# Reviewing an antibody Fv against a Cyclobacterium VapC toxin

The starting design was an antibody Fv that sat on its target, a VapC family toxin of a type II toxin-antitoxin system from Cyclobacterium, mainly through CDR-H3 and the VL loops. All structures and binding effects described here were computed, and none was measured in an experiment.

Target sequence, possibly a single domain: MKYLIDTHILLWYMVGDNRITQDTQTKIENIDNTVFLSNASLWEIAIKLNIGKLKLKGSLTDLEEYLNQKGFIILEFNFEDLETLQTLPFHHQDPFDRMIVSQAKSKSLEIITNDIQVLKYFG

Starting design: VH: EVQLLESGGGLVQPGGSLRLSCAASGFTISGKAMGWVRQAPGKGLEWVSSISGSRGDTYYADSVKGRFTISRDNSKNTLYLQMNSLRAEDTAVYYCAKFLLYVGEDDDDYWGQGTLVTVSS VL: DIQMTQSPSSLSASVGDRVTITCRASQYIGSFLNWYQQKPGKAPKLLIYSASRLESGVPSRFSGSGSGTDFTLTISSLQPEDFATYYCQQDYSYPYTFGQGTKVEIK

Numbering runs sequentially along each chain, without an antibody scheme. Binder residues are marked VH or VL, and unmarked residues belong to the target.

CDR-H3 lay along the target's Lys53 to Lys57 stretch and reached the helical residues Leu11 and Val15. VH Asp108 and VL Glu55 formed salt bridges with Lys55, while CDR-L1 met Asp62 and Glu65. Each round was compared with the parent, the best design up to that point.

## Round 1

VH p.Leu100Ala in CDR-H3 was paired with VL p.Arg53Lys in CDR-L2. The leucine had grazed Lys55, and the arginine had brushed Leu49 and Gly58 to Leu60. The pair was predicted to bind far worse. No reliable pose emerged, and such light contacts did not explain the loss or single out either change.

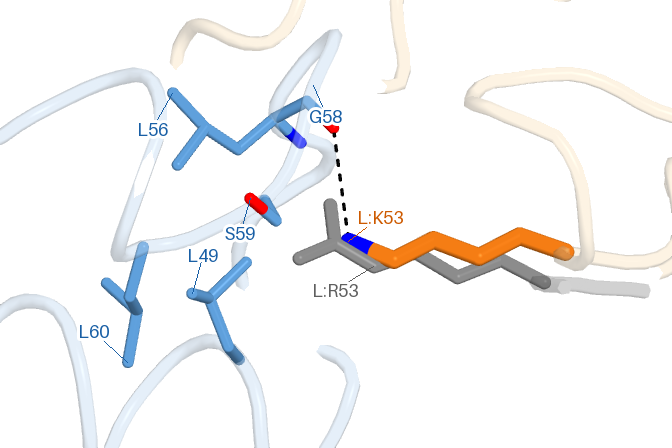
VL p.Arg53Lys near target Leu49 and Gly58 to Leu60, with the old side chain gray, the new one orange and target residues blue. In every panel, a dashed line is a polar contact in that particular model; some don't hold up in repeat predictions, and the text doesn't count them.

## Round 2

VL p.Ser31Asn altered a CDR-L1 residue whose backbone had hydrogen-bonded to Asp62. By the model, the variant was much less likely to bind. Its placement was uncertain. Asparagine could in principle have kept a backbone bond, so its extra bulk may have been the problem.

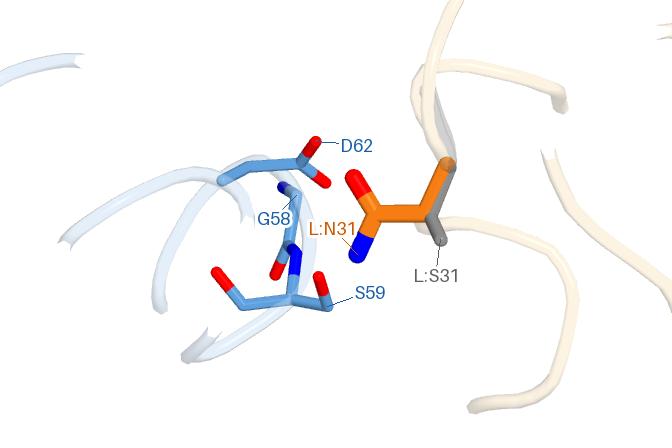
VL p.Ser31Asn laid onto the parent's pose, beside target Gly58, Ser59 and Asp62.

## Round 3

In CDR-L2, VL p.Ser50Asp replaced a serine that had rested on Gly58 and hydrogen-bonded to the backbone of Leu56 and Gly58. The change was computed to be highly unfavorable, leaving no trustworthy pose. A carboxylate cannot donate hydrogen bonds as a hydroxyl does, and it probably suited this close approach poorly.

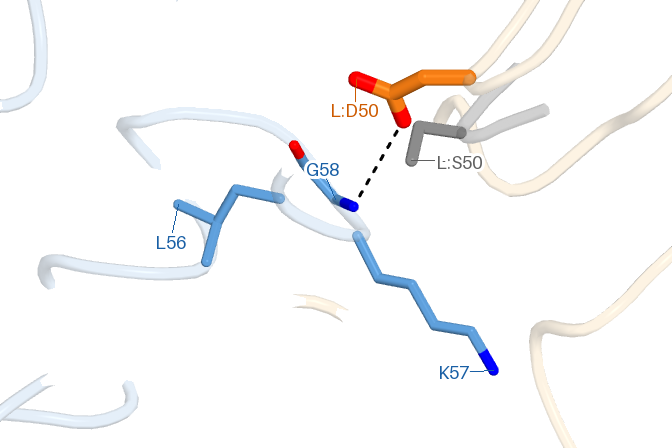
VL p.Ser50Asp with target Leu56, Lys57 and Gly58.

## Round 4

VL p.Phe32Trp enlarged a CDR-L1 ring that had lain against Lys57, Gly58 and Asp62. The modelled interaction became much weaker. The complex could not be placed with confidence, perhaps because the indole needed more room than this site offered.

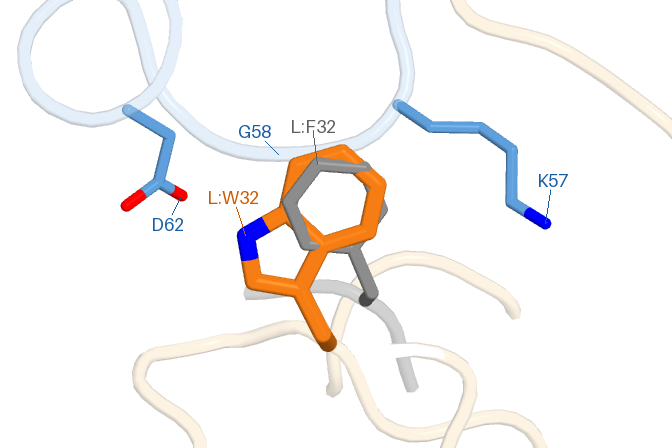
VL p.Phe32Trp with target Lys57, Gly58 and Asp62.

## Round 5

VL p.Asp91Pro and VL p.Tyr96Pro both fell in CDR-L3. Each old residue had hydrogen-bonded to Lys57, the aspartate through its backbone while also packing on the lysine. Predicted binding fell sharply, and no dependable pose remained. The prolines removed polar groups around Lys57 and may have distorted the loop, though their effects could not be separated.

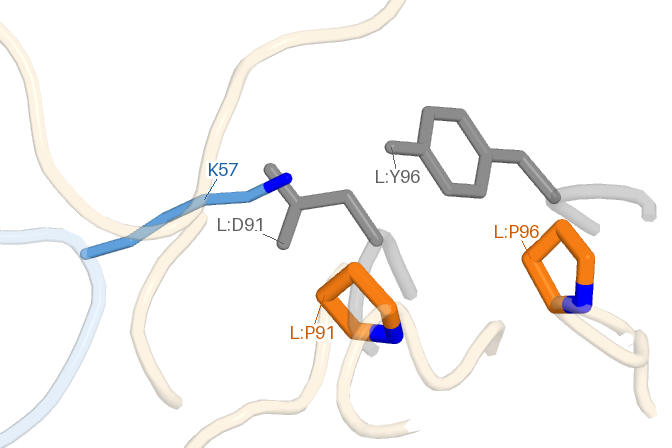
VL p.Asp91Pro and VL p.Tyr96Pro around target Lys57.

## Round 6

VH p.Val103Tyr came with VL p.Ser31Thr. The CDR-H3 valine had touched Leu11 and Val15, and the serine had made the backbone bond to Asp62. This combination was far less likely to bind, by the model. With no settled pose to inspect, crowding at either enlarged residue was only a plausible explanation.

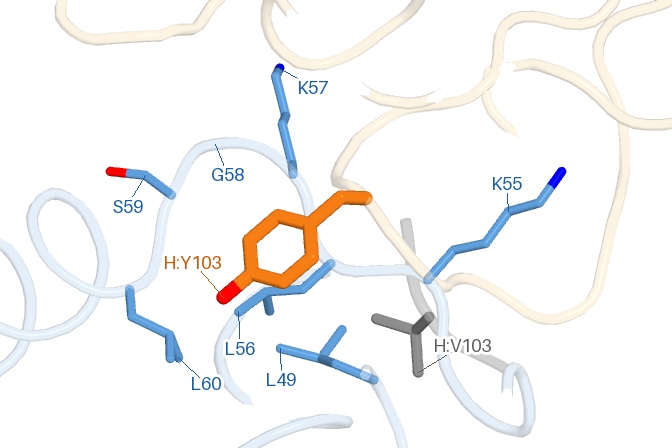
VH p.Val103Tyr laid onto the parent's pose, with target Leu49 and Lys55 to Leu60.

## Round 7

VH p.Tyr102Gly removed a CDR-H3 ring that had covered Lys55, Leu56 and Lys57, while VL p.Gly30Pro altered a CDR-L1 residue at the fringe of Asp62. Together they were computed to be strongly unfavorable. The model found no convincing arrangement. Lost aromatic packing was a likely cause, but the proline could also have strained its loop.

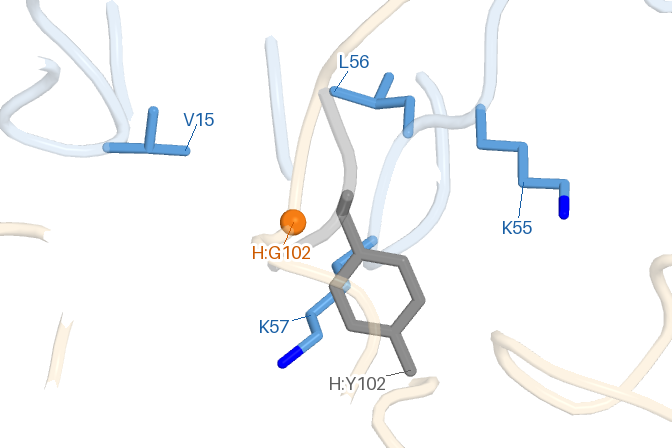
VH p.Tyr102Gly with target Val15 and Lys55 to Lys57.

## Round 8

VH p.Leu101Met changed a CDR-H3 residue that had only skimmed Val15. The modelled interaction became much stronger, and the variant became the parent.

Methionine made light contact with Val15 and Asp17. VH Glu105 gained a salt bridge with Lys53, while VH Val103 lost its packing on Val15. The methionine's own contacts hardly explained so large a gain; its flexible, unbranched chain may have let the loop settle better.

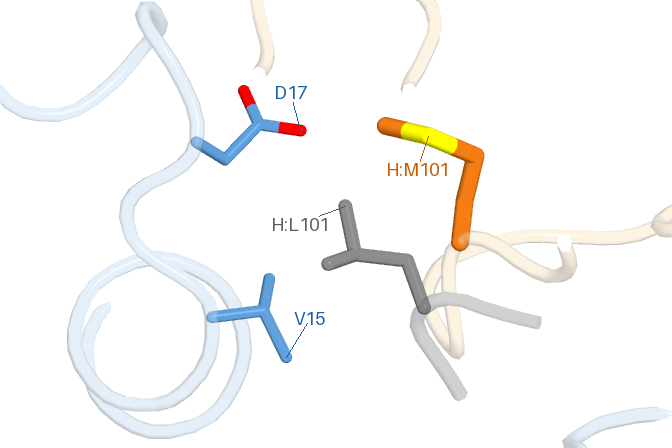
VH p.Leu101Met with target Val15 and Asp17.

## Round 9

VH p.Tyr102Trp replaced the ring lying along Lys55 to Lys57. This design was predicted to bind better and was carried forward.

Tryptophan packed against Met14, Lys57 and Tyr66 and made a backbone-to-backbone hydrogen bond with Lys57. Its neighbors gained packing too: VH Leu100 on Lys57, VH Met101 on Val15 and VH Val103 on Met14. Some contacts elsewhere were lost, but the broader ring apparently seated the loop better on this largely nonpolar patch.

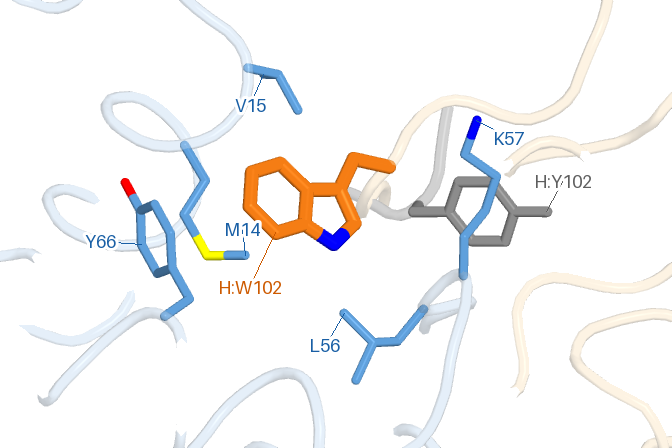
VH p.Tyr102Trp, with the old binder laid onto the new pose, among target Met14, Lys57 and Tyr66.

## Round 10

VH p.Asp106Glu lengthened a CDR-H3 residue whose backbone had bonded to that of Lys53. Predicted binding was essentially unchanged, and the parent was kept. Glutamate retained the charge but only brushed Lys53, suggesting that the backbone bond was dispensable.

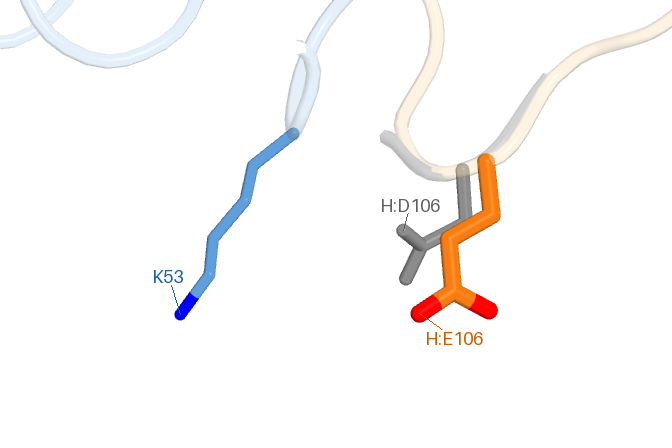
VH p.Asp106Glu beside target Lys53.

## Round 11

VH p.Val103Leu altered a residue by then nestled among Leu11, Met14, Leu54 and Leu56. The model rated the variant much less likely to bind and gave it no reliable pose. Since leucine is also hydrophobic, the pocket probably selected for valine's compact shape.

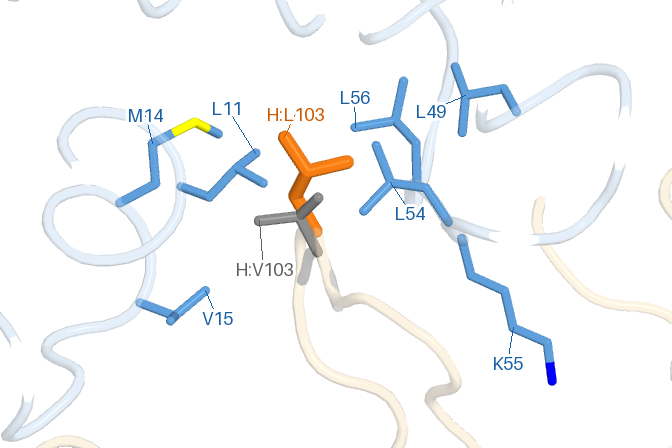
VH p.Val103Leu among target Leu11, Met14, Leu54 and Leu56.

## Round 12

VH p.Leu100Gln was combined with VH p.Asp106Trp. The leucine had packed on Lys55 and Lys57, and the aspartate had made the backbone bond with Lys53. The modelled interaction weakened greatly.

The glutamine's backbone bonded to Lys57, and tryptophan lay against Lys53. However, VH Glu105 lost a salt bridge with Lys48, and VH Asp107 lost its backbone bond to Lys55. Either change could have disturbed the loop's fit among these lysines.

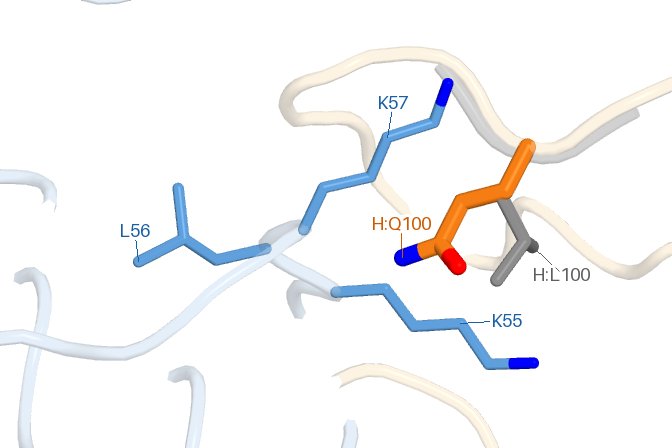
VH p.Leu100Gln with target Lys55, Leu56 and Lys57.

## Round 13

VH p.Val103Gln put an amide where valine had met Leu11, Met14, Leu54 and Leu56. It was predicted to bind worse.

Glutamine hydrogen-bonded to the Leu11 backbone and packed on Leu11 and Leu54, but no longer on Met14 or Leu56. The salt bridge from VH Glu105 to Lys48 also disappeared. Like leucine, this longer side chain seemed a poorer fit than valine, although the new bond may have softened the cost.

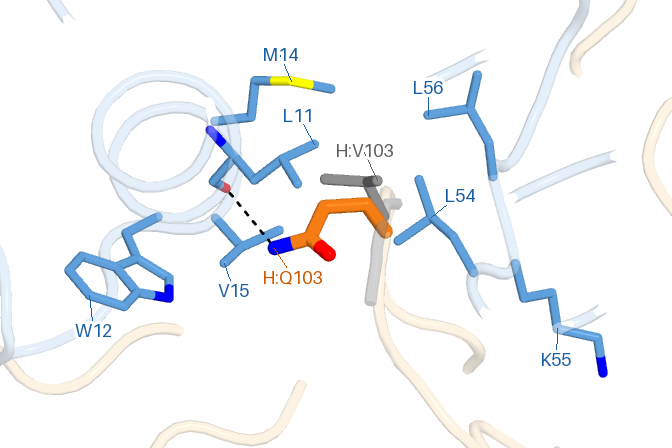
VH p.Val103Gln among target Leu11, Met14, Leu54 and Leu56.

## Round 14

VH p.Gly31Glu in CDR-H1 accompanied VL p.Gly30Arg. The VH glycine had made no consistent target contact, and the VL glycine had just reached Asp62. The pair was computed to be favorable and became the new parent.

Arginine formed salt bridges with Asp62 and Glu65, although VL Ser31 lost its contacts with Gly58 and Asp62. Glutamate packed on Asp17, bringing like charges together. The salt bridges were the more natural explanation for the gain, but neither change was tested alone.

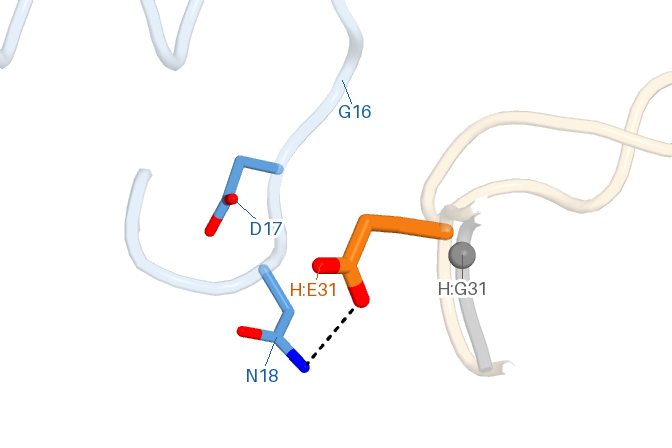
VH p.Gly31Glu near target Gly16, Asp17 and Asn18.

## Round 15

VH p.Trp102Phe shrank the ring that had spanned Met14, Lys57 and Tyr66. By the model, binding became less likely. Phenylalanine kept the contacts with Met14 and Lys57, including the backbone bond, but missed Tyr66. As with the original tyrosine, a single ring seemed too small to cover the patch.

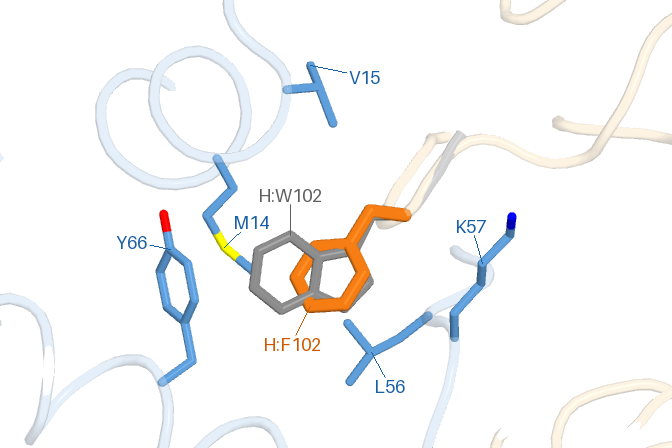
VH p.Trp102Phe with target Met14, Lys57 and Tyr66.

## Round 16

VH p.Gly104Asn added a side chain to a CDR-H3 glycine that had bonded backbone to backbone with Lys55. The modelled interaction got weaker.

Asparagine kept that bond and added packing and another bond to Lys55. Its neighbors gained some contacts, but VH Val103 lost Leu54 and VH Glu105 lost the Lys48 salt bridge. Accommodating the side chain probably shifted the loop.

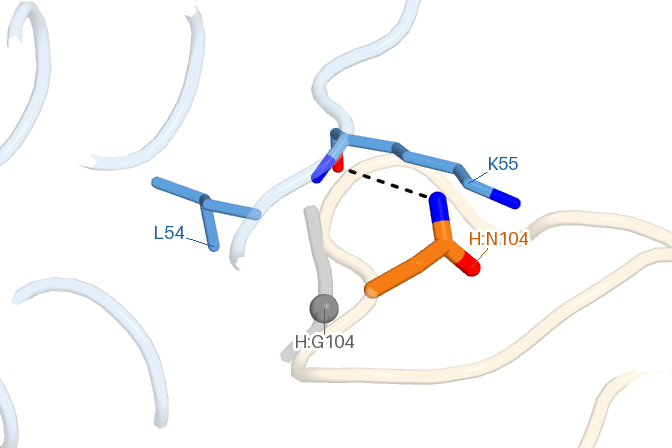
VH p.Gly104Asn with target Leu54 and Lys55.

## Round 17

VH p.Ser30Asp in CDR-H1 was joined by VL p.Tyr49Lys in the framework. The serine had grazed Asn18, and the tyrosine had packed on Lys55. The variant was predicted to bind much worse.

Neither new residue held a lasting target contact, and VH Ser54 lost its bonds to Gly16. Replacing a ring with a positive charge near Lys55 was plausibly costly, though the aspartate may have contributed.

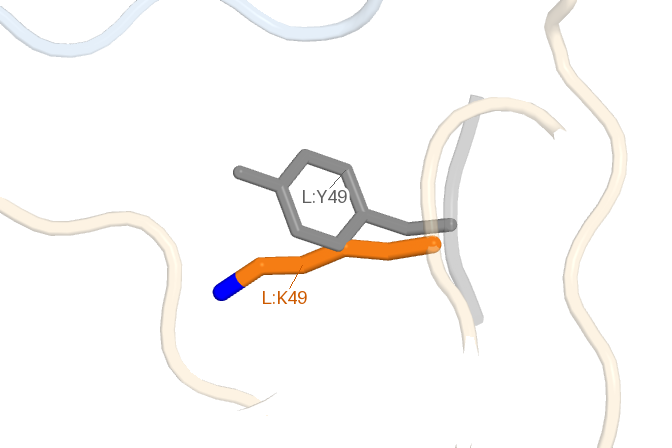
VL p.Tyr49Lys, with the old binder laid onto the new pose and no target residue close enough to be drawn.

## The best design and what the predictions favored

The round 14 design was the best overall, carrying VH p.Gly31Glu, VH p.Leu101Met, VH p.Tyr102Trp and VL p.Gly30Arg. It was predicted to bind far better than the start, with a confidently modelled interface.

Final design: VH: EVQLLESGGGLVQPGGSLRLSCAASGFTISEKAMGWVRQAPGKGLEWVSSISGSRGDTYYADSVKGRFTISRDNSKNTLYLQMNSLRAEDTAVYYCAKFLMWVGEDDDDYWGQGTLVTVSS VL: DIQMTQSPSSLSASVGDRVTITCRASQYIRSFLNWYQQKPGKAPKLLIYSASRLESGVPSRFSGSGSGTDFTLTISSLQPEDFATYYCQQDYSYPYTFGQGTKVEIK

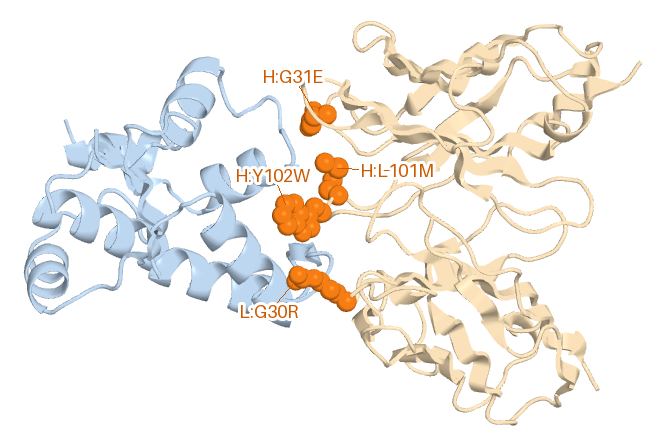
The whole final complex, with the target pale blue, the binder pale orange and side chains that differ from the start as orange spheres.

The predictions favored a CDR-H3 that followed the target's Lys53 to Lys57 backbone while covering the adjacent hydrophobic surface. That meant flexible methionine at VH 101, tryptophan at VH 102 reaching Met14 and Tyr66, compact valine at VH 103 and glycine at VH 104.

Around this core, the preferred design matched the target's charges. VH Glu105 met Lys48, VH Asp108 and VL Glu55 met Lys55, and VL Asp91 met Lys57. VL Arg30 paired with Asp62 and Glu65, though its benefit was seen only alongside VH Glu31.

The model disfavored larger side chains at VH 103, VH 104, VL 31 and VL 32, and aspartate in place of the hydrogen-bonding VL Ser50. Paired changes also cautioned against prolines in CDR-L3 and against losing the packing of VH Leu100 or VL Tyr49 on Lys55.